Researcher: Which surface of the target does the binder cover? The target is middle component 6 of an ABC-three component system from Acinetobacter, and the sequence may be just one domain of it. Target sequence: MLILTERNPETSLYYLGSEILKILSEQDGDLYLSEIYKLISKKNIIGLNRVILSLDWLFMIGLVEESEQGKITLCT
The binder is an 81-residue minibinder built from three helices. Starting design: MSREEAARRARYYLLFHTALEEYGLESESTSDRESAEAILRITERRLEELEAAGLPEEAEFFSKLARILRSFLDDLEAEAA

A model of the two together, with the target as the first chain:
Amino acid sequence: MLILTERNPETSLYYLGSEILKILSEQDGDLYLSEIYKLISKKNIIGLNRVILSLDWLFMIGLVEESEQGKITLCT
Amino acid sequence: MSREEAARRARYYLLFHTALEEYGLESESTSDRESAEAILRITERRLEELEAAGLPEEAEFFSKLARILRSFLDDLEAEAA
């Protein structure tokens, strides 16, 4: 298993955040975390902790929102 | 966004990020289920602390995260069946 570097966590979170936004825009709807994680895992060896941290960051800056209980969508 | 709201959001990001980094360093080899359960515990603790501190907008932020994590755990159980 490839170990992800921690030297540039902001760069990693920013990049992973952009991948999450791309997935949400491509799916034309809302997704559960499990669906997002599955799609990201196809492209990257990345831990769930990092996905959740990036997602939390996207919530904090207002780019994503919970559309239904547990589902995630882009903010318009 | 107001300066006050931005400062509150930055504080939550820092608190959550610090706790998650601490957990992540200890759990790099744990299963996704164990990771989600541990993060949920951290999230629920932060929610309780924020409610006790009288910070409901911040608490709502962690309520959303807790719901997302519970849904993830439910999906893992459904796939295991």

Modeller: It covers a largely greasy face made mostly of helices. The target's Leu33, Leu48, Ile52, Leu53, Trp57, Phe59 and Met60 supply most of the nonpolar surface. Around and among them sit polar or charged target residues: Ser34, Tyr37, Asn49, Asp56, Glu66 and Gln69. The binder meets this face with helices 1 and 3, while helix 2 adds contacts at one side. In helix 1, binder Tyr13, Phe16, His17 and Leu20 lie against the greasy part. In helix 3, binder Phe72 fills a site between Leu33, Ser34, Tyr37 and Leu48, and binder Arg67 pairs with Glu66. All of this, structures and binding effects alike, is computed rather than measured, and the predictions may be mistaken.

Researcher: Take the starting design as the reference. What happens in the mutant Arg67Gly + Phe72Gly, with both substitutions in helix 3?

Modeller: It is predicted to bind much more weakly, so the reference stays. In the reference, Arg67 forms a salt bridge with target Glu66 and also touches Gln69, while Phe72 sits among Leu33, Ser34, Tyr37 and Leu48. The mutant's placement on the target is too uncertain to read contacts from. Glycine has no side chain, so losing a charge and an aromatic ring together probably explains the drop, but this pair can't say which matters more.

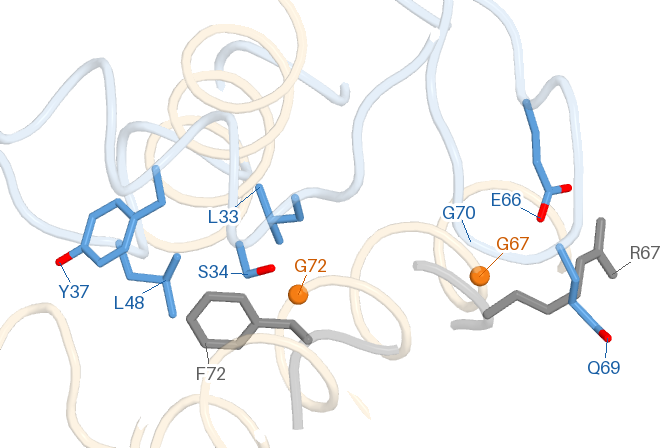
Close-up of Arg67Gly + Phe72Gly laid onto the earlier design's pose, with the old side chains in gray, the new residues in orange and target residues including Leu33, Tyr37, Leu48 and Glu66 in blue. Only one of the repeated predictions is pictured each time, with dashes for its possible hydrogen bonds; the text counts only contacts that most of the models share.

Researcher: Next, Lys64Phe + Leu69Ala, again in helix 3. One position gains a large aromatic, the other shrinks.

Modeller: Predicted binding is reduced, and neither substitution is kept. Lys64 has only a marginal contact with target Glu66 in the reference, whereas Phe64 lies against Leu55, Asp56, Phe59 and Glu66. Ala69, however, loses the contact Leu69 had with Ile52. The whole binder also shifts, and Arg9 in helix 1 no longer reaches Met60. The new aromatic contacts evidently don't make up for the rest, perhaps because alanine is too small to reach Ile52, though the two effects can't be separated here.

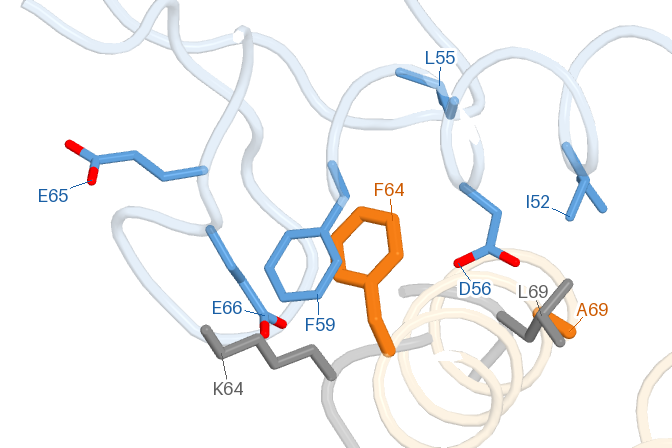
Close-up of Lys64Phe + Leu69Ala, with target residues Ile52, Leu55, Asp56, Phe59, Glu65 and Glu66.

Researcher: What about Asp32Met + Ser71Leu? That puts a greasy side chain in helix 2 and another in helix 3.

Modeller: A large predicted loss, and the reference is unchanged. Asp32 hydrogen-bonds to target Tyr37, and Ser71 rests against target Tyr32. No reliable placement comes out for the mutant, so its new contacts are unknown. Methionine can't replace the hydrogen bond to Tyr37, which may be part of the cause; the share due to Leu71 stays open.

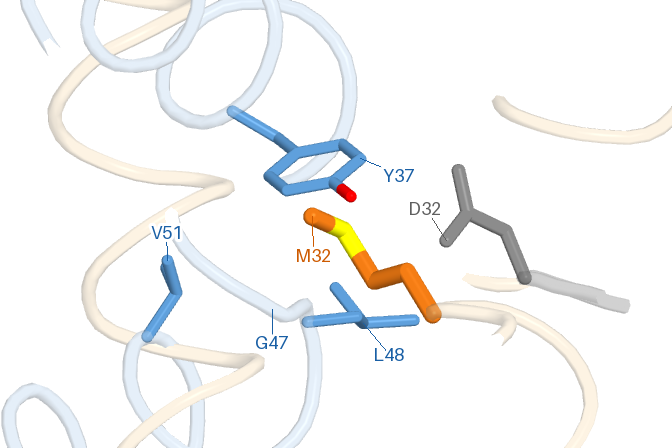
Close-up of Asp32Met laid onto the earlier design's pose, with target residues Tyr37, Gly47, Leu48 and Val51.

Researcher: Now Arg67Asn + Phe72Trp. Position 67 stays polar and position 72 stays aromatic.

Modeller: This mutant is also predicted to bind far more weakly, and it is set aside. The contacts at stake are the salt bridge from Arg67 to Glu66 and the seat of Phe72 among Leu33, Ser34, Tyr37 and Leu48. Again the model is too unsure of the pose to show what replaces them. Asparagine is neutral and can't form a salt bridge, and tryptophan is bulkier than phenylalanine; either could be responsible.

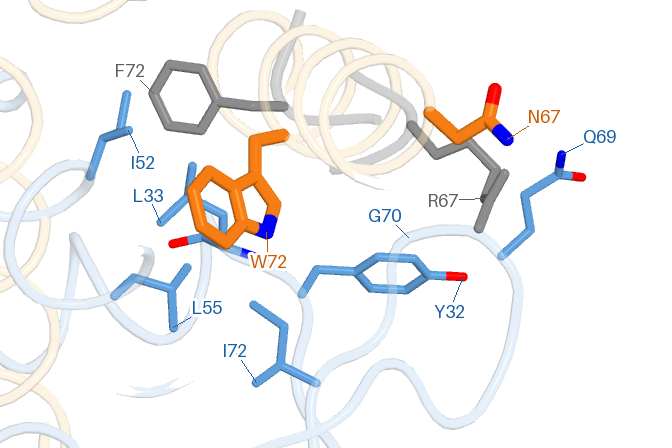
Close-up of Arg67Asn + Phe72Trp laid onto the earlier design's pose, with target residues including Tyr32, Leu33, Gln69 and Ile72.

Researcher: Then position 72 alone: Phe72Leu, greasy but smaller and not aromatic.

Modeller: Predicted to bind more weakly, though the drop is not among the large ones. Leu72 still touches target Leu33, Ser34 and Leu48 but gives up Tyr37. Arg9 also loses its hydrogen bond to the backbone of Met60, some distance away. The likely reason is that leucine fills less of this site than a phenylalanine ring does. Phe72 stays in the reference.

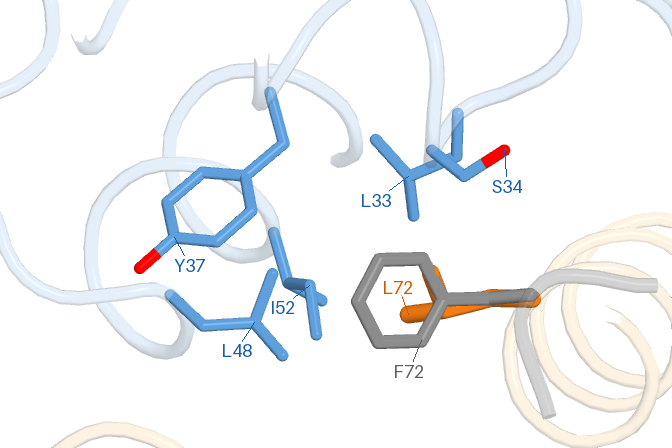
Close-up of Phe72Leu, with target residues Leu33, Ser34, Tyr37, Leu48 and Ile52.

Researcher: And Ser71Glu, one residue earlier in helix 3?

Modeller: A large loss is predicted, so serine stays. Ser71 is small and lies against target Tyr32. With glutamate there, the pose can no longer be trusted, and no contact can be assigned to the new side chain. Glutamate is both larger and charged, and this spot may tolerate neither well.

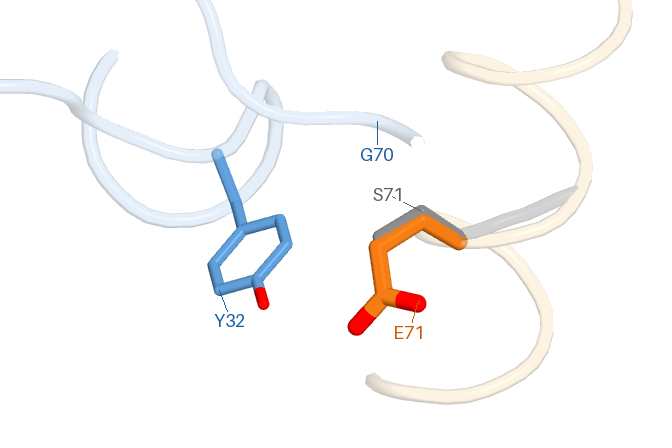
Close-up of Ser71Glu, with target residues Tyr32 and Gly70.

Researcher: Consider Thr18Arg + Phe61Arg, which adds one positive charge in helix 1 and one in helix 3.

Modeller: Predicted binding is improved, and this mutant becomes the reference. Phe61 had little more than a glancing contact with target Phe59. Arg61 forms a salt bridge with Asp56 and also touches Phe59 and Met60. Arg18, like Thr18, has no steady contact with the target. Elsewhere, the backbone of Leu20 now hydrogen-bonds to Asn49, and binder Glu21 pairs with target Arg50. A positive charge beside Asp56 is a plausible source of the gain, but the two substitutions were modelled together, so a contribution from Arg18 can't be ruled out.

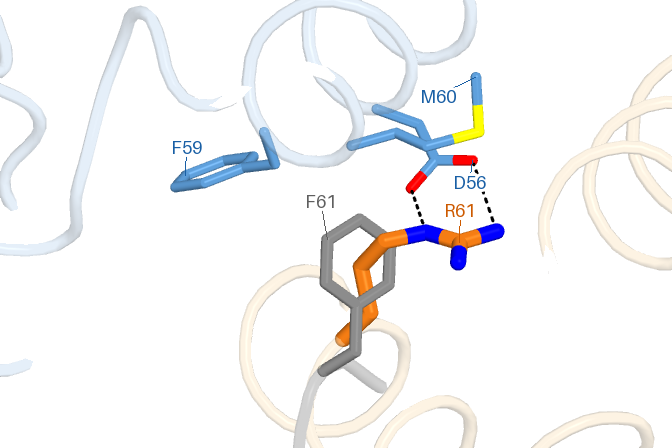
Close-up of Phe61Arg, with target residues Asp56, Phe59 and Met60.

Researcher: On that new reference, Asp32Asn + Ala81Gln: one in helix 2, one at the very end of the chain.

Modeller: A predicted gain, and both substitutions are carried forward. The contacts don't really explain it. Asn32 keeps the hydrogen bond to target Tyr37 that Asp32 had, and position 81 has no steady contact before or after. Ser71 regains its contact with Tyr32, while the backbone hydrogen bond from Leu20 to Asn49 disappears. Asparagine does remove a negative charge, but whether that matters can't be told from this pair.

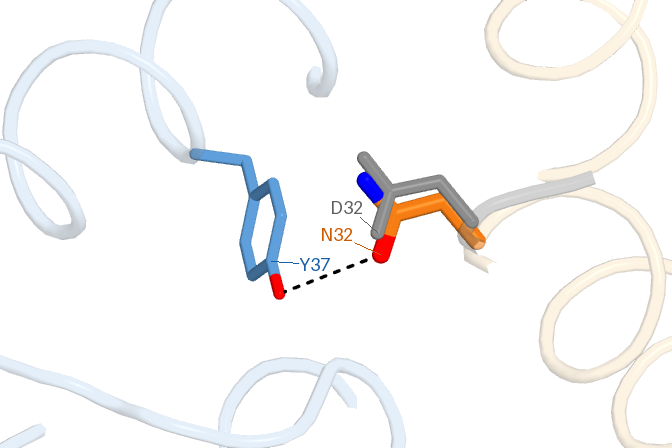
Close-up of Asp32Asn, with target residue Tyr37.

Researcher: Back to helix 1 with Phe16Leu.

Modeller: Predicted binding falls sharply, and Phe16 is retained. Phe16 spans target Ile52, Leu53 and Asp56; Leu16 keeps only Asp56. Tyr13 loses its hydrogen bond to the backbone of Leu53 as well. Leucine is still greasy, so the likely shortfall is size: it covers less of the target's nonpolar surface.

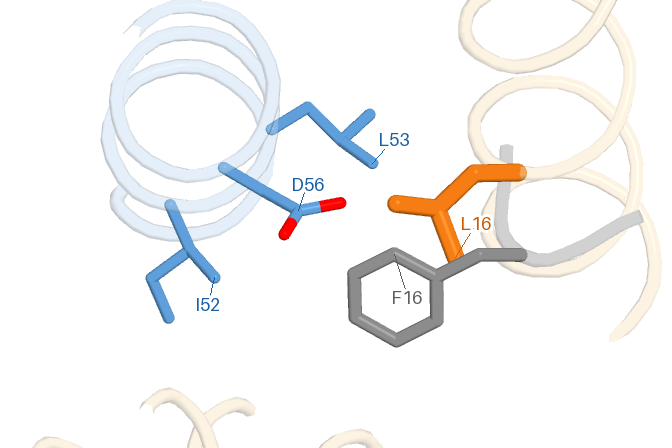
Close-up of Phe16Leu, with target residues Ile52, Leu53 and Asp56.

Researcher: Leu20Thr, one turn further along the same helix?

Modeller: This one is predicted to bind more weakly, and it is not adopted. Leu20 sits against target Asn49 and Leu53, whereas Thr20 has only a faint contact with Leu53. The hydrogen bond from Tyr13 to the backbone of Leu53 goes too, as does the contact between Arg61 and Asp56. Threonine is smaller and more polar, which probably suits Leu53 less well.

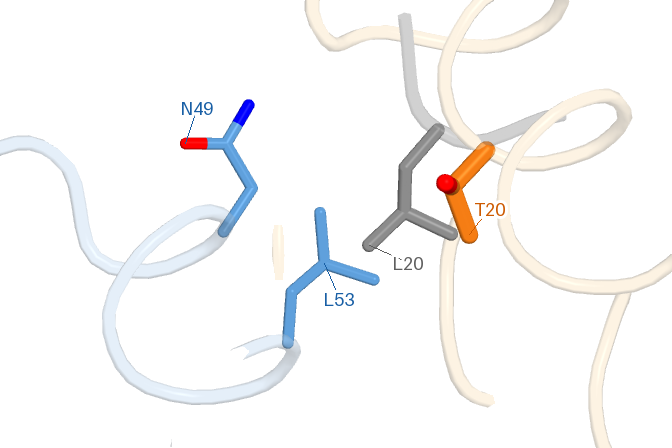
Close-up of Leu20Thr, with target residues Asn49 and Leu53.

Researcher: And a long, charged side chain at the same place, Leu20Arg?

Modeller: A large predicted loss; leucine stays in the reference. Arg20 makes no steady contact with the target, and the binder settles in a different pose. In that pose Arg9 no longer reaches Met60, and Tyr13 loses its hydrogen bond to the backbone of Leu53. Some new contacts appear, such as binder Tyr12 against target Trp57, but they don't compensate. A positive charge is a poor substitute for a greasy side chain next to Leu53, which is the simplest reading.

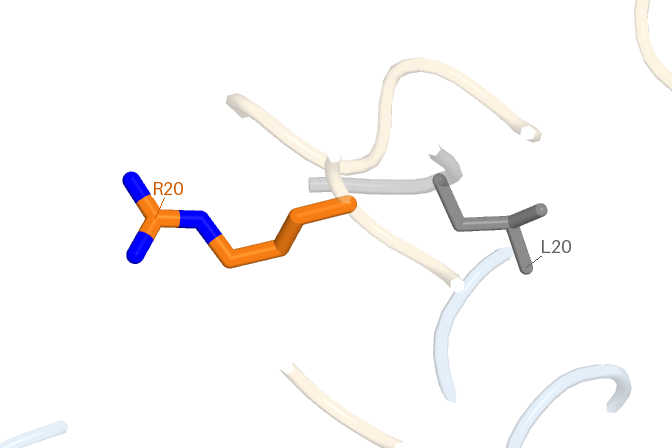
Close-up of Leu20Arg with the old binder laid onto the new pose; no target residue is close enough to be drawn.

Researcher: Position 72 again, this time Phe72Tyr. The ring stays and a hydroxyl is added.

Modeller: Predicted binding is strongly reduced, so the substitution is dropped. Tyr72 still touches target Leu33, Ser34 and Leu48 but, like leucine there, loses Tyr37. In helix 1, Arg9 and Tyr13 lose their hydrogen bonds to the backbones of Met60 and Leu53, and Phe16 no longer meets Ile52. The added polar group probably fits badly in a mostly greasy site.

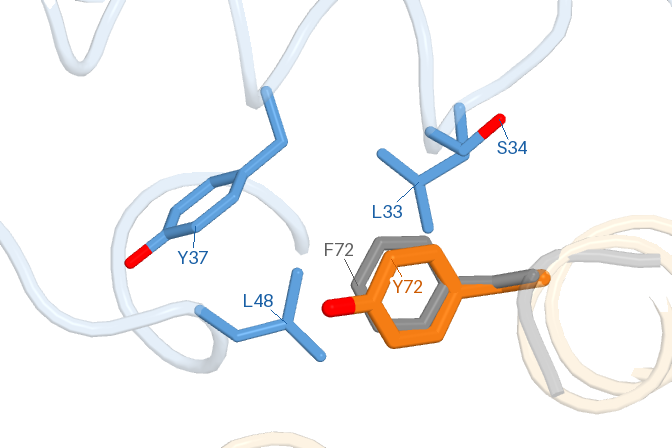
Close-up of Phe72Tyr, with target residues Leu33, Ser34, Tyr37 and Leu48.

Researcher: Tyr13Trp + Ser35Thr next, in helices 1 and 2.

Modeller: It is predicted to bind more weakly, and the reference holds. Tyr13 hydrogen-bonds to the backbone of target Leu53 and touches Leu53, Asp56, Trp57 and Met60. Trp13 keeps the last three but loses Leu53 and the hydrogen bond. Thr35 keeps Ser35's contact with Leu48 and adds Asn49. Phe16 also comes away from Ile52 and Leu53. The larger Trp13 may disturb this part of helix 1, although Thr35 was changed with it.

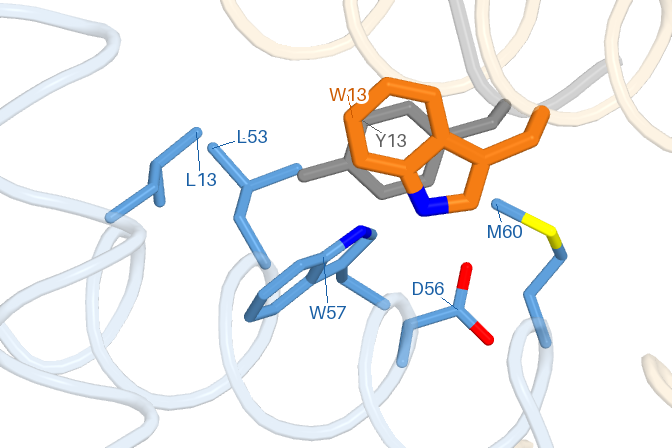
Close-up of Tyr13Trp, with target residues Leu13, Leu53, Asp56, Trp57 and Met60.

Researcher: What does Ala10Tyr + Arg67Glu do? Position 67 has its charge reversed.

Modeller: The predicted loss is large, and neither substitution is carried forward. Ala10 has only slight contact with target Met60, while Arg67 holds its salt bridge with Glu66. The mutant has no dependable pose to inspect. Glutamate facing Glu66 would set like charges against each other, a likely contributor, but Tyr10 may also have a part.

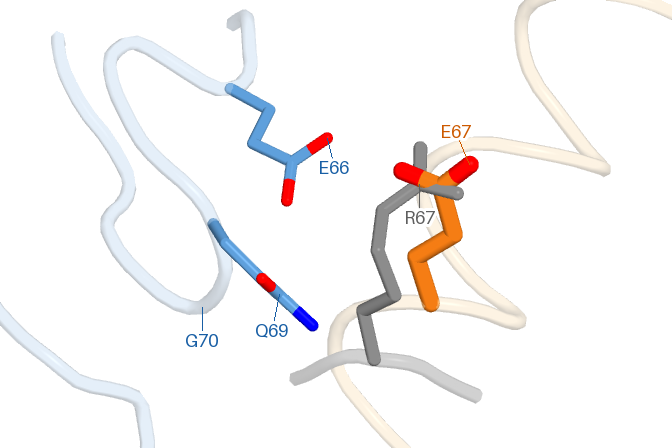
Close-up of Arg67Glu, with target residues Glu66, Gln69 and Gly70.

Researcher: Phe62Tyr, then, next to Arg61 in helix 3.

Modeller: Predicted binding is improved, and Tyr62 joins the reference. Phe62 had no steady contact with the target; Tyr62 hydrogen-bonds to Asp56. The backbone of Leu20 again bonds to Asn49, and Lys64 forms a salt bridge with Glu65. Against that, Arg9 loses Met60, and Tyr13 loses its hydrogen bond to the backbone of Leu53. This is a single substitution, so the gain belongs to it, and the tyrosine hydroxyl, which phenylalanine lacks, is the probable reason.

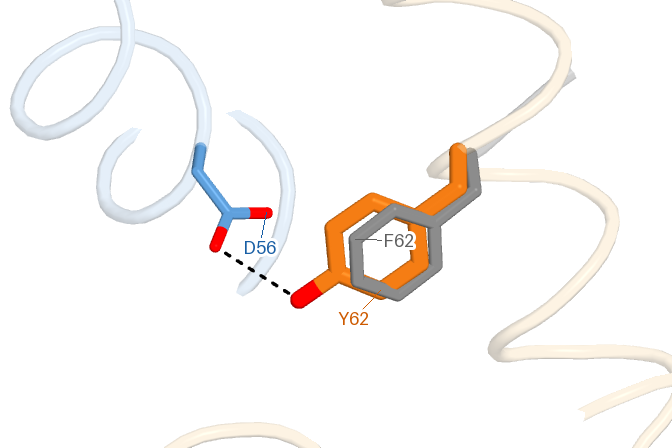
Close-up of Phe62Tyr, with target residue Asp56.

Researcher: Asn32Asp would put the original residue back in helix 2. What follows?

Modeller: It is predicted to bind more weakly, so Asn32 remains. Oddly, the local contact looks stronger: Asn32 has only slight contact with target Tyr37 and Leu48 in this reference, while Asp32 hydrogen-bonds to Tyr37. But Tyr62 loses its hydrogen bond and its contact with Asp56, which may account for the drop. How a change at position 32 does that, the contacts don't show.

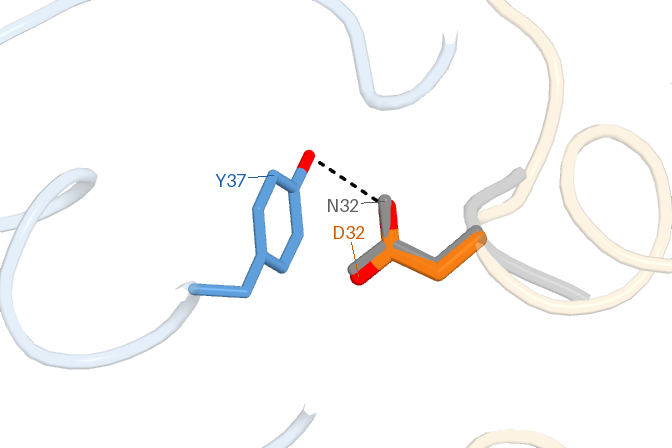
Close-up of Asn32Asp, with target residue Tyr37.

Researcher: So which design stands as the overall best?

Modeller: The mutant that took in Phe62Tyr. Compared with the start it carries Thr18Arg, Asp32Asn, Phe61Arg, Phe62Tyr and Ala81Gln, and the predicted gain over the starting design is large. Final design: MSREEAARRARYYLLFHRALEEYGLESESTSNRESAEAILRITERRLEELEAAGLPEEAERYSKLARILRSFLDDLEAEAQ

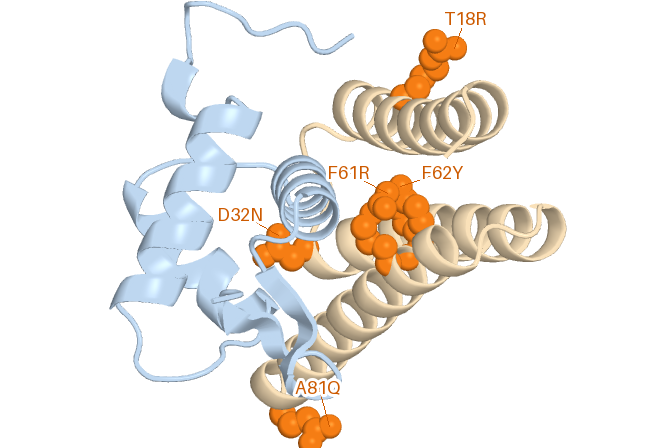
The whole final complex, with the target in pale blue, the binder in pale orange and the side chains that differ from the start as orange spheres.

Researcher: What, then, does this target want from a binder?

Modeller: The predictions favor broad, greasy side chains over the nonpolar face, with well-placed polar groups around Asp56 and Glu66. At position 16, phenylalanine covers Ile52 and Leu53 better than leucine does. At position 20, leucine is preferred; threonine costs binding in the model, and arginine costs more. Position 72 wants phenylalanine specifically: leucine and tyrosine are both predicted to be worse on their own, and glycine and tryptophan did badly alongside changes at position 67.

Target Asp56 rewards partners. Tyr62 improves predicted binding by itself, and Arg61 probably helps too, though it arrived with Arg18. Position 67 appears to want a positive charge facing Glu66: glycine, asparagine and glutamate all came with large predicted losses, but always beside a second substitution. Position 71 favors a small serine near Tyr32; glutamate fails there alone, and leucine only in a pair. Position 32 favors asparagine over aspartate in the final background, for reasons the contacts leave unclear. Tyr13 and Leu69 look worth keeping, with less certainty, since each was changed only in a pair.

What to avoid, then, is shrinking the greasy contacts, putting charge or an extra hydroxyl into them, and placing a negative charge opposite Glu66. A new contact is also no guarantee: Phe64 gained several, yet its mutant was still predicted to bind more weakly.